# Nanobody variants against a Thomasclavelia DUF1934 domain-containing protein

Target, a DUF1934 domain-containing protein from Thomasclavelia: MMEPIKVKYRSVFKYDSHQETIKFDTNGYLKNTSNGKTISFKGDKEIKIEIMLDKVILHNGKSVLHLVLNDEIVNEYETDYGVVLLKTKLISYQYENPLKLRYELYDGNNLISSVYLMVSYLQLEN

Starting nanobody, numbered sequentially rather than by an antibody scheme: QVQLVESGGGVVQPGRSLRLSCAASGFTYYILLMGWYRQAPGKQRELVARIGQAGGSTNYADSVKGRFTISRDNSKNTMYLQMNSLKPEDTAVYYCAALEVSSRGTFKAYWGQGTQVTVSS

Nothing here was measured: the structures were predicted, and each effect on binding reflects a model's judgment of the interface.

## L99->I

The CDR3 swap L99->I gave a predicted loss against the starting design. Leucine had rested against target T79 and Y81, whereas isoleucine kept only Y81, perhaps because branching nearer the backbone fitted less well. Binder S103 also lost its hydrogen bonds to target Y15.

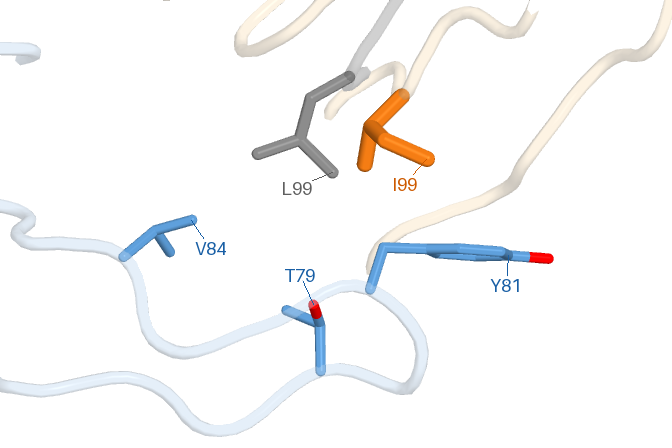
L99->I is shown with the old side chain gray, the new one orange, and target T79, Y81 and V84 blue. Only one of the repeated predictions is pictured each time, with dashes for its possible hydrogen bonds; some don't hold up in repeat predictions, and the text doesn't count them.

## Y29->A, Y30->F and L99->T

Predicted affinity fell sharply with Y29->A, Y30->F and L99->T. The swaps removed the CDR1 hydroxyls that could hydrogen-bond to target E20 and D107, along with the leucine beside target T79 and Y81. The model could not place this variant reliably, so its new contacts were unknown.

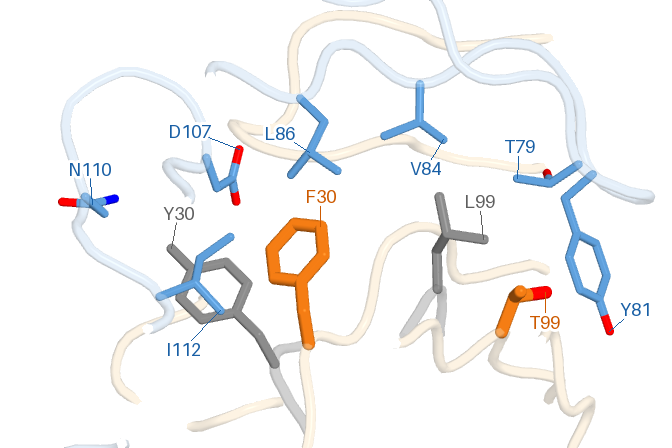
Y30->F and L99->T are shown with target T79, Y81, D107 and I112.

## Q53->N and S103->V

Together, Q53->N and S103->V were computed to be favorable, and this variant became the current lead. In CDR3, valine gave up serine's hydrogen bonds to target Y15 but stayed against F13 and Y15, and its backbone bonded to target S113. A nonpolar side chain plausibly suited those aromatic rings. CDR2 position 53 only grazed target D107 and N110 before and after, though neither swap was tested alone.

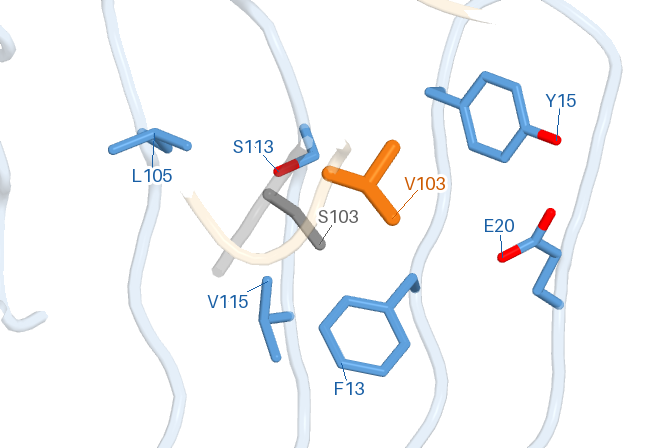
S103->V is shown with target F13, Y15 and S113.

## Y30->G and R50->I

The variant with Y30->G and R50->I was far less likely to bind than the current lead, by the model. Binder Y30 had hydrogen-bonded to target D107 and N110, and R50 in CDR2 to the backbone of target Y81. Neither replacement had a polar side chain to do this, and the nanobody adopted a different pose in which both made little contact.

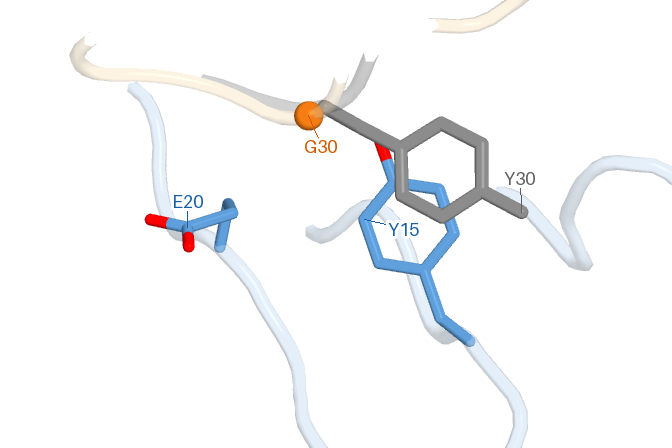
Y30->G is shown near target Y15 and E20, with the old binder laid onto the new pose.

## T106->V

T106->V, in CDR3, lowered predicted affinity. Threonine had brushed target K45 and S63, and valine lay just as loosely by K45 and N60, while binder Y30 stopped packing against target N110. Losing a hydroxyl in polar surroundings may have mattered, but such faint contacts explained little.

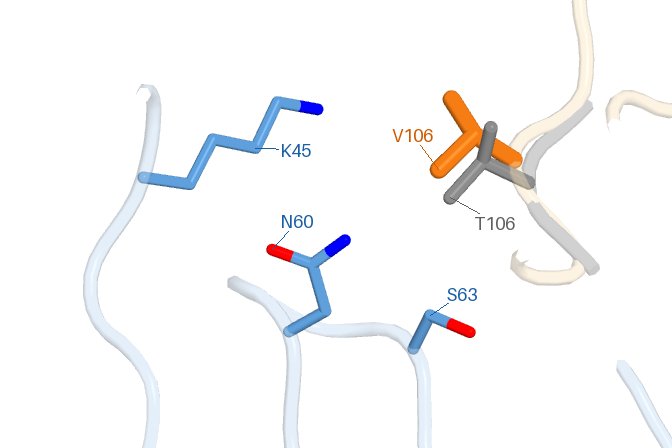
T106->V is shown with target K45, N60 and S63.

## V103->P

V103->P brought a predicted gain and was carried into the current lead. Proline stayed against target F13 and Y15 and kept the backbone hydrogen bond to S113, while binder V101 gained contact with target I112. The proline ring may have held CDR3 in a suitable shape while still offering a nonpolar face to the aromatics.

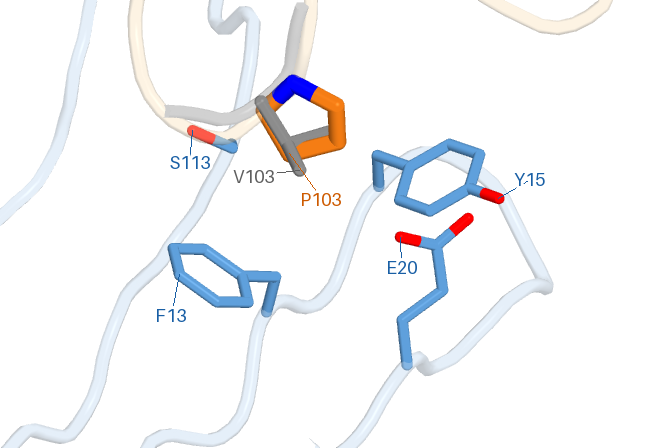
V103->P is shown with target F13, Y15 and S113.

## A97->S and L99->T

A large predicted loss followed from A97->S and L99->T. Both original CDR3 residues had pressed against target Y81, with leucine also reaching T79. Serine made no stable contact and threonine only skimmed Y81, suggesting that this ring preferred nonpolar neighbors.

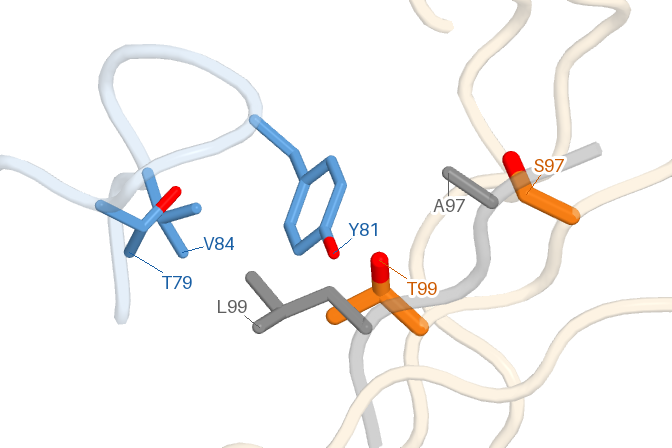
A97->S and L99->T are shown with target T79, Y81 and V84.

## V101->L and R104->V

V101->L with R104->V was computed to be strongly unfavorable. The pose changed: binder position 101 moved from target I112 to F13 and E20, and position 104 from target F13 and I22 to F24 and I47. The new hydrophobic contacts apparently did not make up for the original CDR3 arrangement.

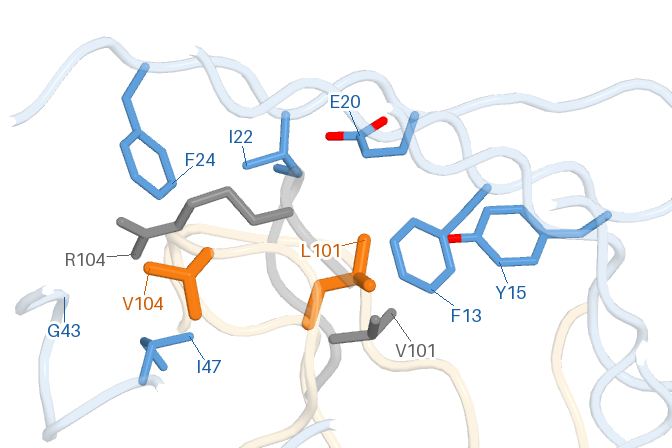
V101->L and R104->V are shown with target F13, E20, F24 and I47, with the old binder laid onto the new pose.

## A109->F and Y110->M

Predicted affinity fell with A109->F and Y110->M, at the end of CDR3. Phenylalanine kept alanine's contact with target D80 and added Y81, while methionine lost the tyrosine's light touch on Y81. Binder framework residues Y37 and L47 also gained interactions there, so the contacts did not readily explain the loss.

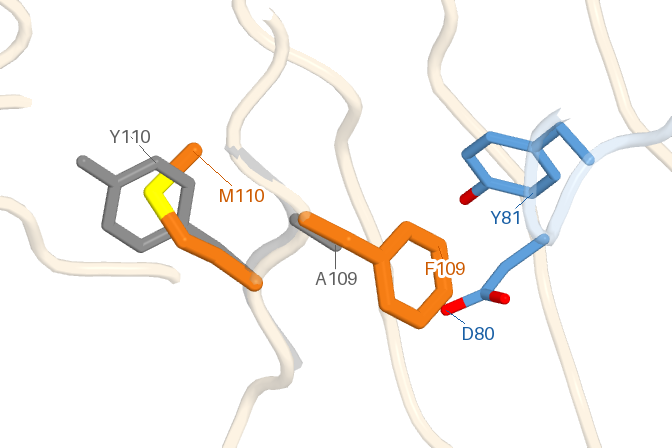
A109->F and Y110->M are shown with target D80 and Y81.

## T28->R, A54->S and T106->N

Predicted affinity rose with T28->R, A54->S and T106->N, and all three entered the current lead. In CDR1, arginine replaced a glancing contact with target Y15 by a salt bridge to E20. At 106, where threonine had hardly engaged, asparagine lay against target K45 and hydrogen-bonded to the side chain and backbone of N60. Binder position 54 stayed marginal, near target N110. The salt bridge and the amide were both plausible contributors, but neither was isolated.

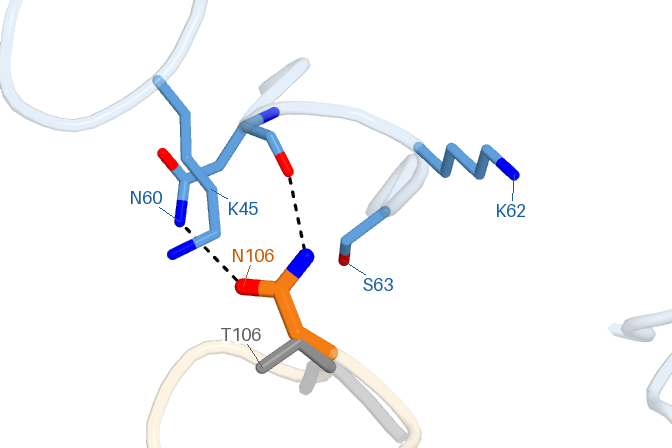
T106->N is shown with target K45, N60, K62 and S63.

## L99->G and A109->D

L99->G and A109->D made the nanobody less likely to bind, by the model. Glycine gave up leucine's packing against target T79 and Y81. Aspartate still touched target Y81 but put a negative charge beside D80, where alanine had been neutral, so lost packing and repulsion may both have contributed.

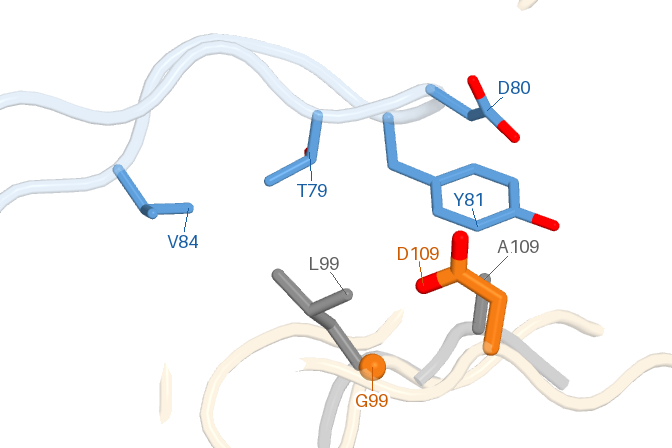
L99->G and A109->D are shown with target T79, D80 and Y81.

## F107->Y and Y110->L

The pair F107->Y and Y110->L produced a predicted loss. Phenylalanine had nestled among target Y77, T79, V84 and L86, whereas tyrosine retained only T79, possibly because its hydroxyl suited this largely nonpolar patch poorly. Binder position 110 also lost its backbone hydrogen bond to target Y81, leaving the cause uncertain.

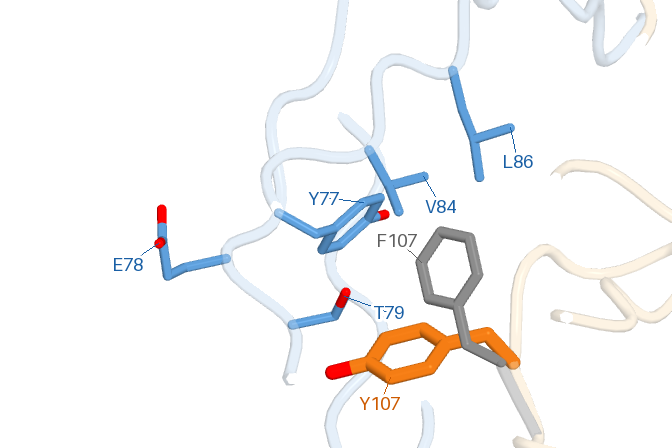
F107->Y is shown with target Y77, T79, V84 and L86.

## Y29->F, L33->W and S54->H

Combining Y29->F, L33->W and S54->H cut predicted affinity steeply. Phenylalanine stayed against target Y15 but lost tyrosine's packing and hydrogen bond with E20. Tryptophan and histidine turned faint contacts with target Y81 and N110, respectively, into closer ones. Binder A97 lost Y81, however, so the added bulk may have disturbed the fit around that ring.

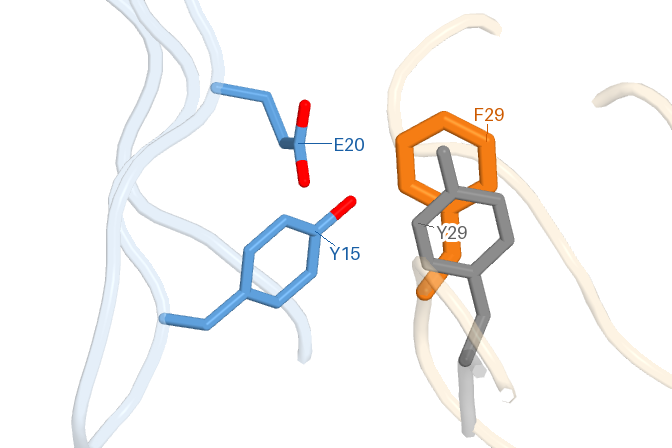
Y29->F is shown with target Y15 and E20.

## N106->W

On its own, N106->W was computed to be unfavorable. Tryptophan lay against target K45 and N60 without asparagine's hydrogen bonds, and binder R104 lost its bonds to target Y9 and S63. Taken with the earlier valine, this suggested that the site favored a compact polar side chain.

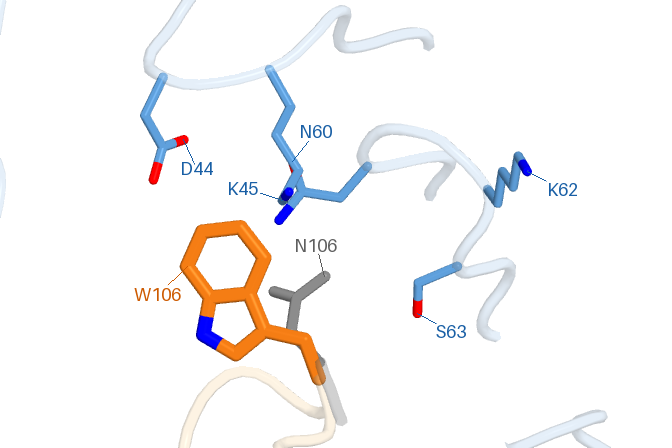
N106->W is shown with target K45, N60 and S63.

## F107->L

F107->L left predicted affinity about unchanged and was not adopted. Leucine kept target Y77 but no longer reached T79, V84 or L86. Binder V101 picked up target L86, which may have partly compensated for the smaller side chain.

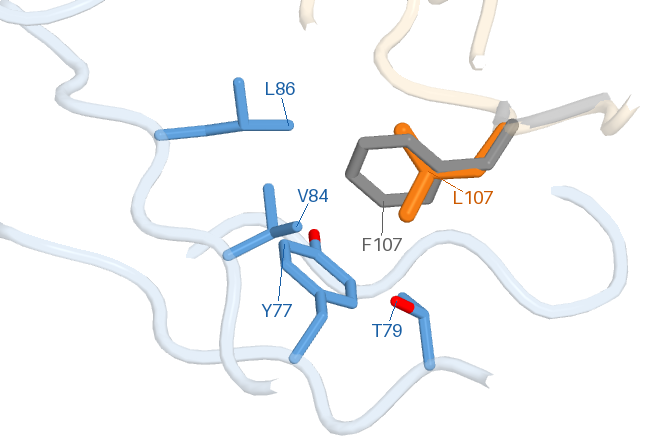
F107->L is shown with target Y77, T79, V84 and L86.

## Y30->F, R50->F and A109->M

Y30->F, R50->F and A109->M together gave a large predicted loss. Binder F30 still lay against target D107 and I112 but lacked the hydrogen bond to D107. Binder F50 exchanged arginine's bonds to the backbone of target Y81 and V83 for packing against Y81, and methionine kept alanine's partners. The missing polar contacts were a plausible cause, although binder A97 and A98 also lost their hold on target Y81.

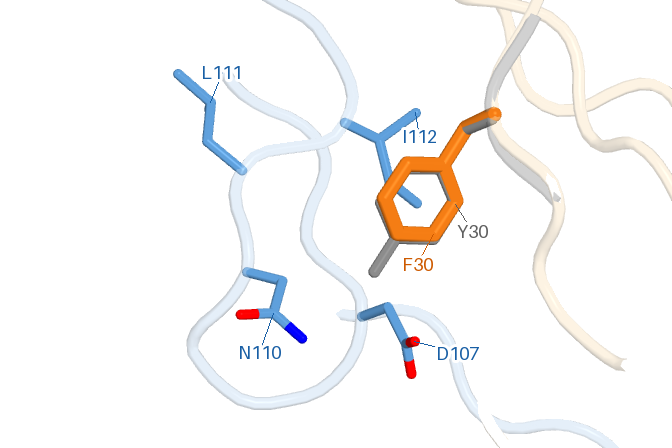
Y30->F is shown with target D107, N110 and I112.

## G52->R, R104->G and A109->D

By the model, G52->R, R104->G and A109->D made binding less likely. The new CDR2 arginine formed a salt bridge with target D107 and bonded to the backbone of L85, where glycine had made no lasting contact. Removing binder R104, however, cost a salt bridge to target D44, hydrogen bonds to Y9 and S63, and packing against F13. These losses, with binder D109 again beside target D80, probably outweighed the additions.

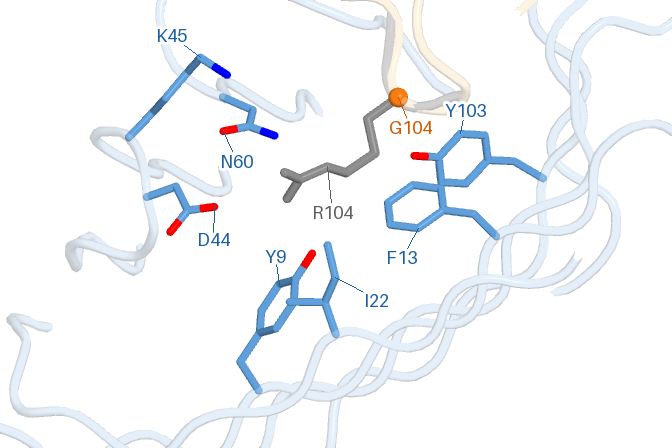
R104->G is shown with target Y9, F13, D44 and K45.

## Y110->W

Y110->W was computed to be roughly neutral, and the current lead stood. Both residues hydrogen-bonded to target Y81 through their own backbone, which may explain why exchanging one aromatic side chain for another mattered little.

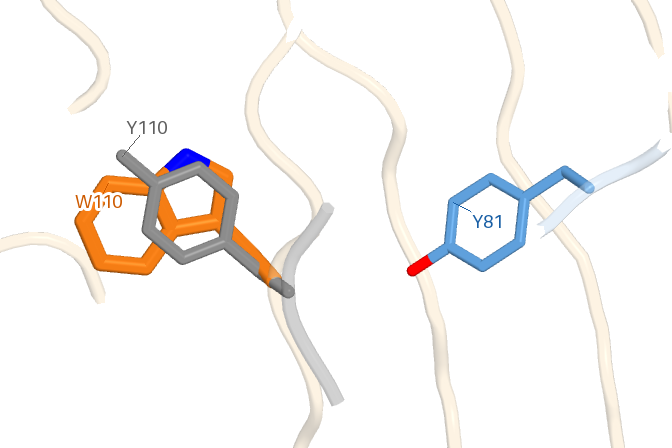
Y110->W is shown with target Y81.

## The resulting design and what the target favors

The best design carried T28->R, Q53->N, A54->S, S103->P (by way of valine) and T106->N, a large predicted gain over the start with a confidently modelled interface.

Its sequence: QVQLVESGGGVVQPGRSLRLSCAASGFRYYILLMGWYRQAPGKQRELVARIGNSGGSTNYADSVKGRFTISRDNSKNTMYLQMNSLKPEDTAVYYCAALEVSPRGNFKAYWGQGTQVTVSS

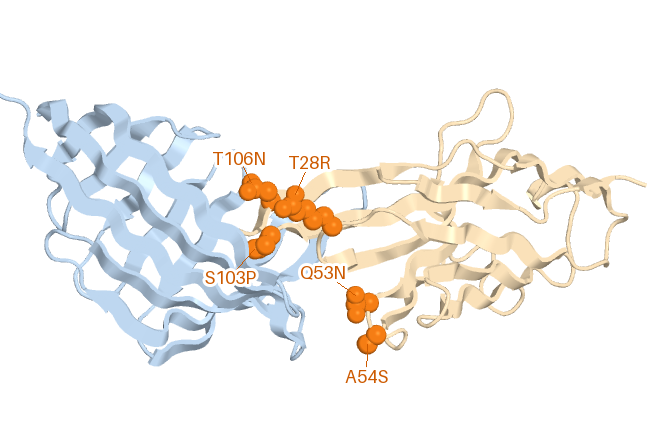
The whole final complex is shown with the target pale blue, the binder pale orange, and side chains that differ from the start as orange spheres.

The predictions favored nonpolar CDR3 side chains against the target's aromatics: A97 and L99 around target Y81, and proline at 103 against target F13 and Y15. At binder position 107, beside target Y77, phenylalanine and leucine served about equally.

Around these, the model preferred matched polar partners: binder R28 and Y29 for target E20, Y30 for target D107, R50 for the target backbone at Y81, R104 for target D44 and Y9, and N106 for target N60. Except at 106, this evidence came from combined swaps, so individual contributions remained uncertain.

The predictions argued against replacing binder L99, even with isoleucine, and against hydrophobic residues at 106. With less certainty, they also disfavored stripping the hydroxyls from binder Y29 and Y30, removing R50 or R104, and placing an acid at 109 beside target D80.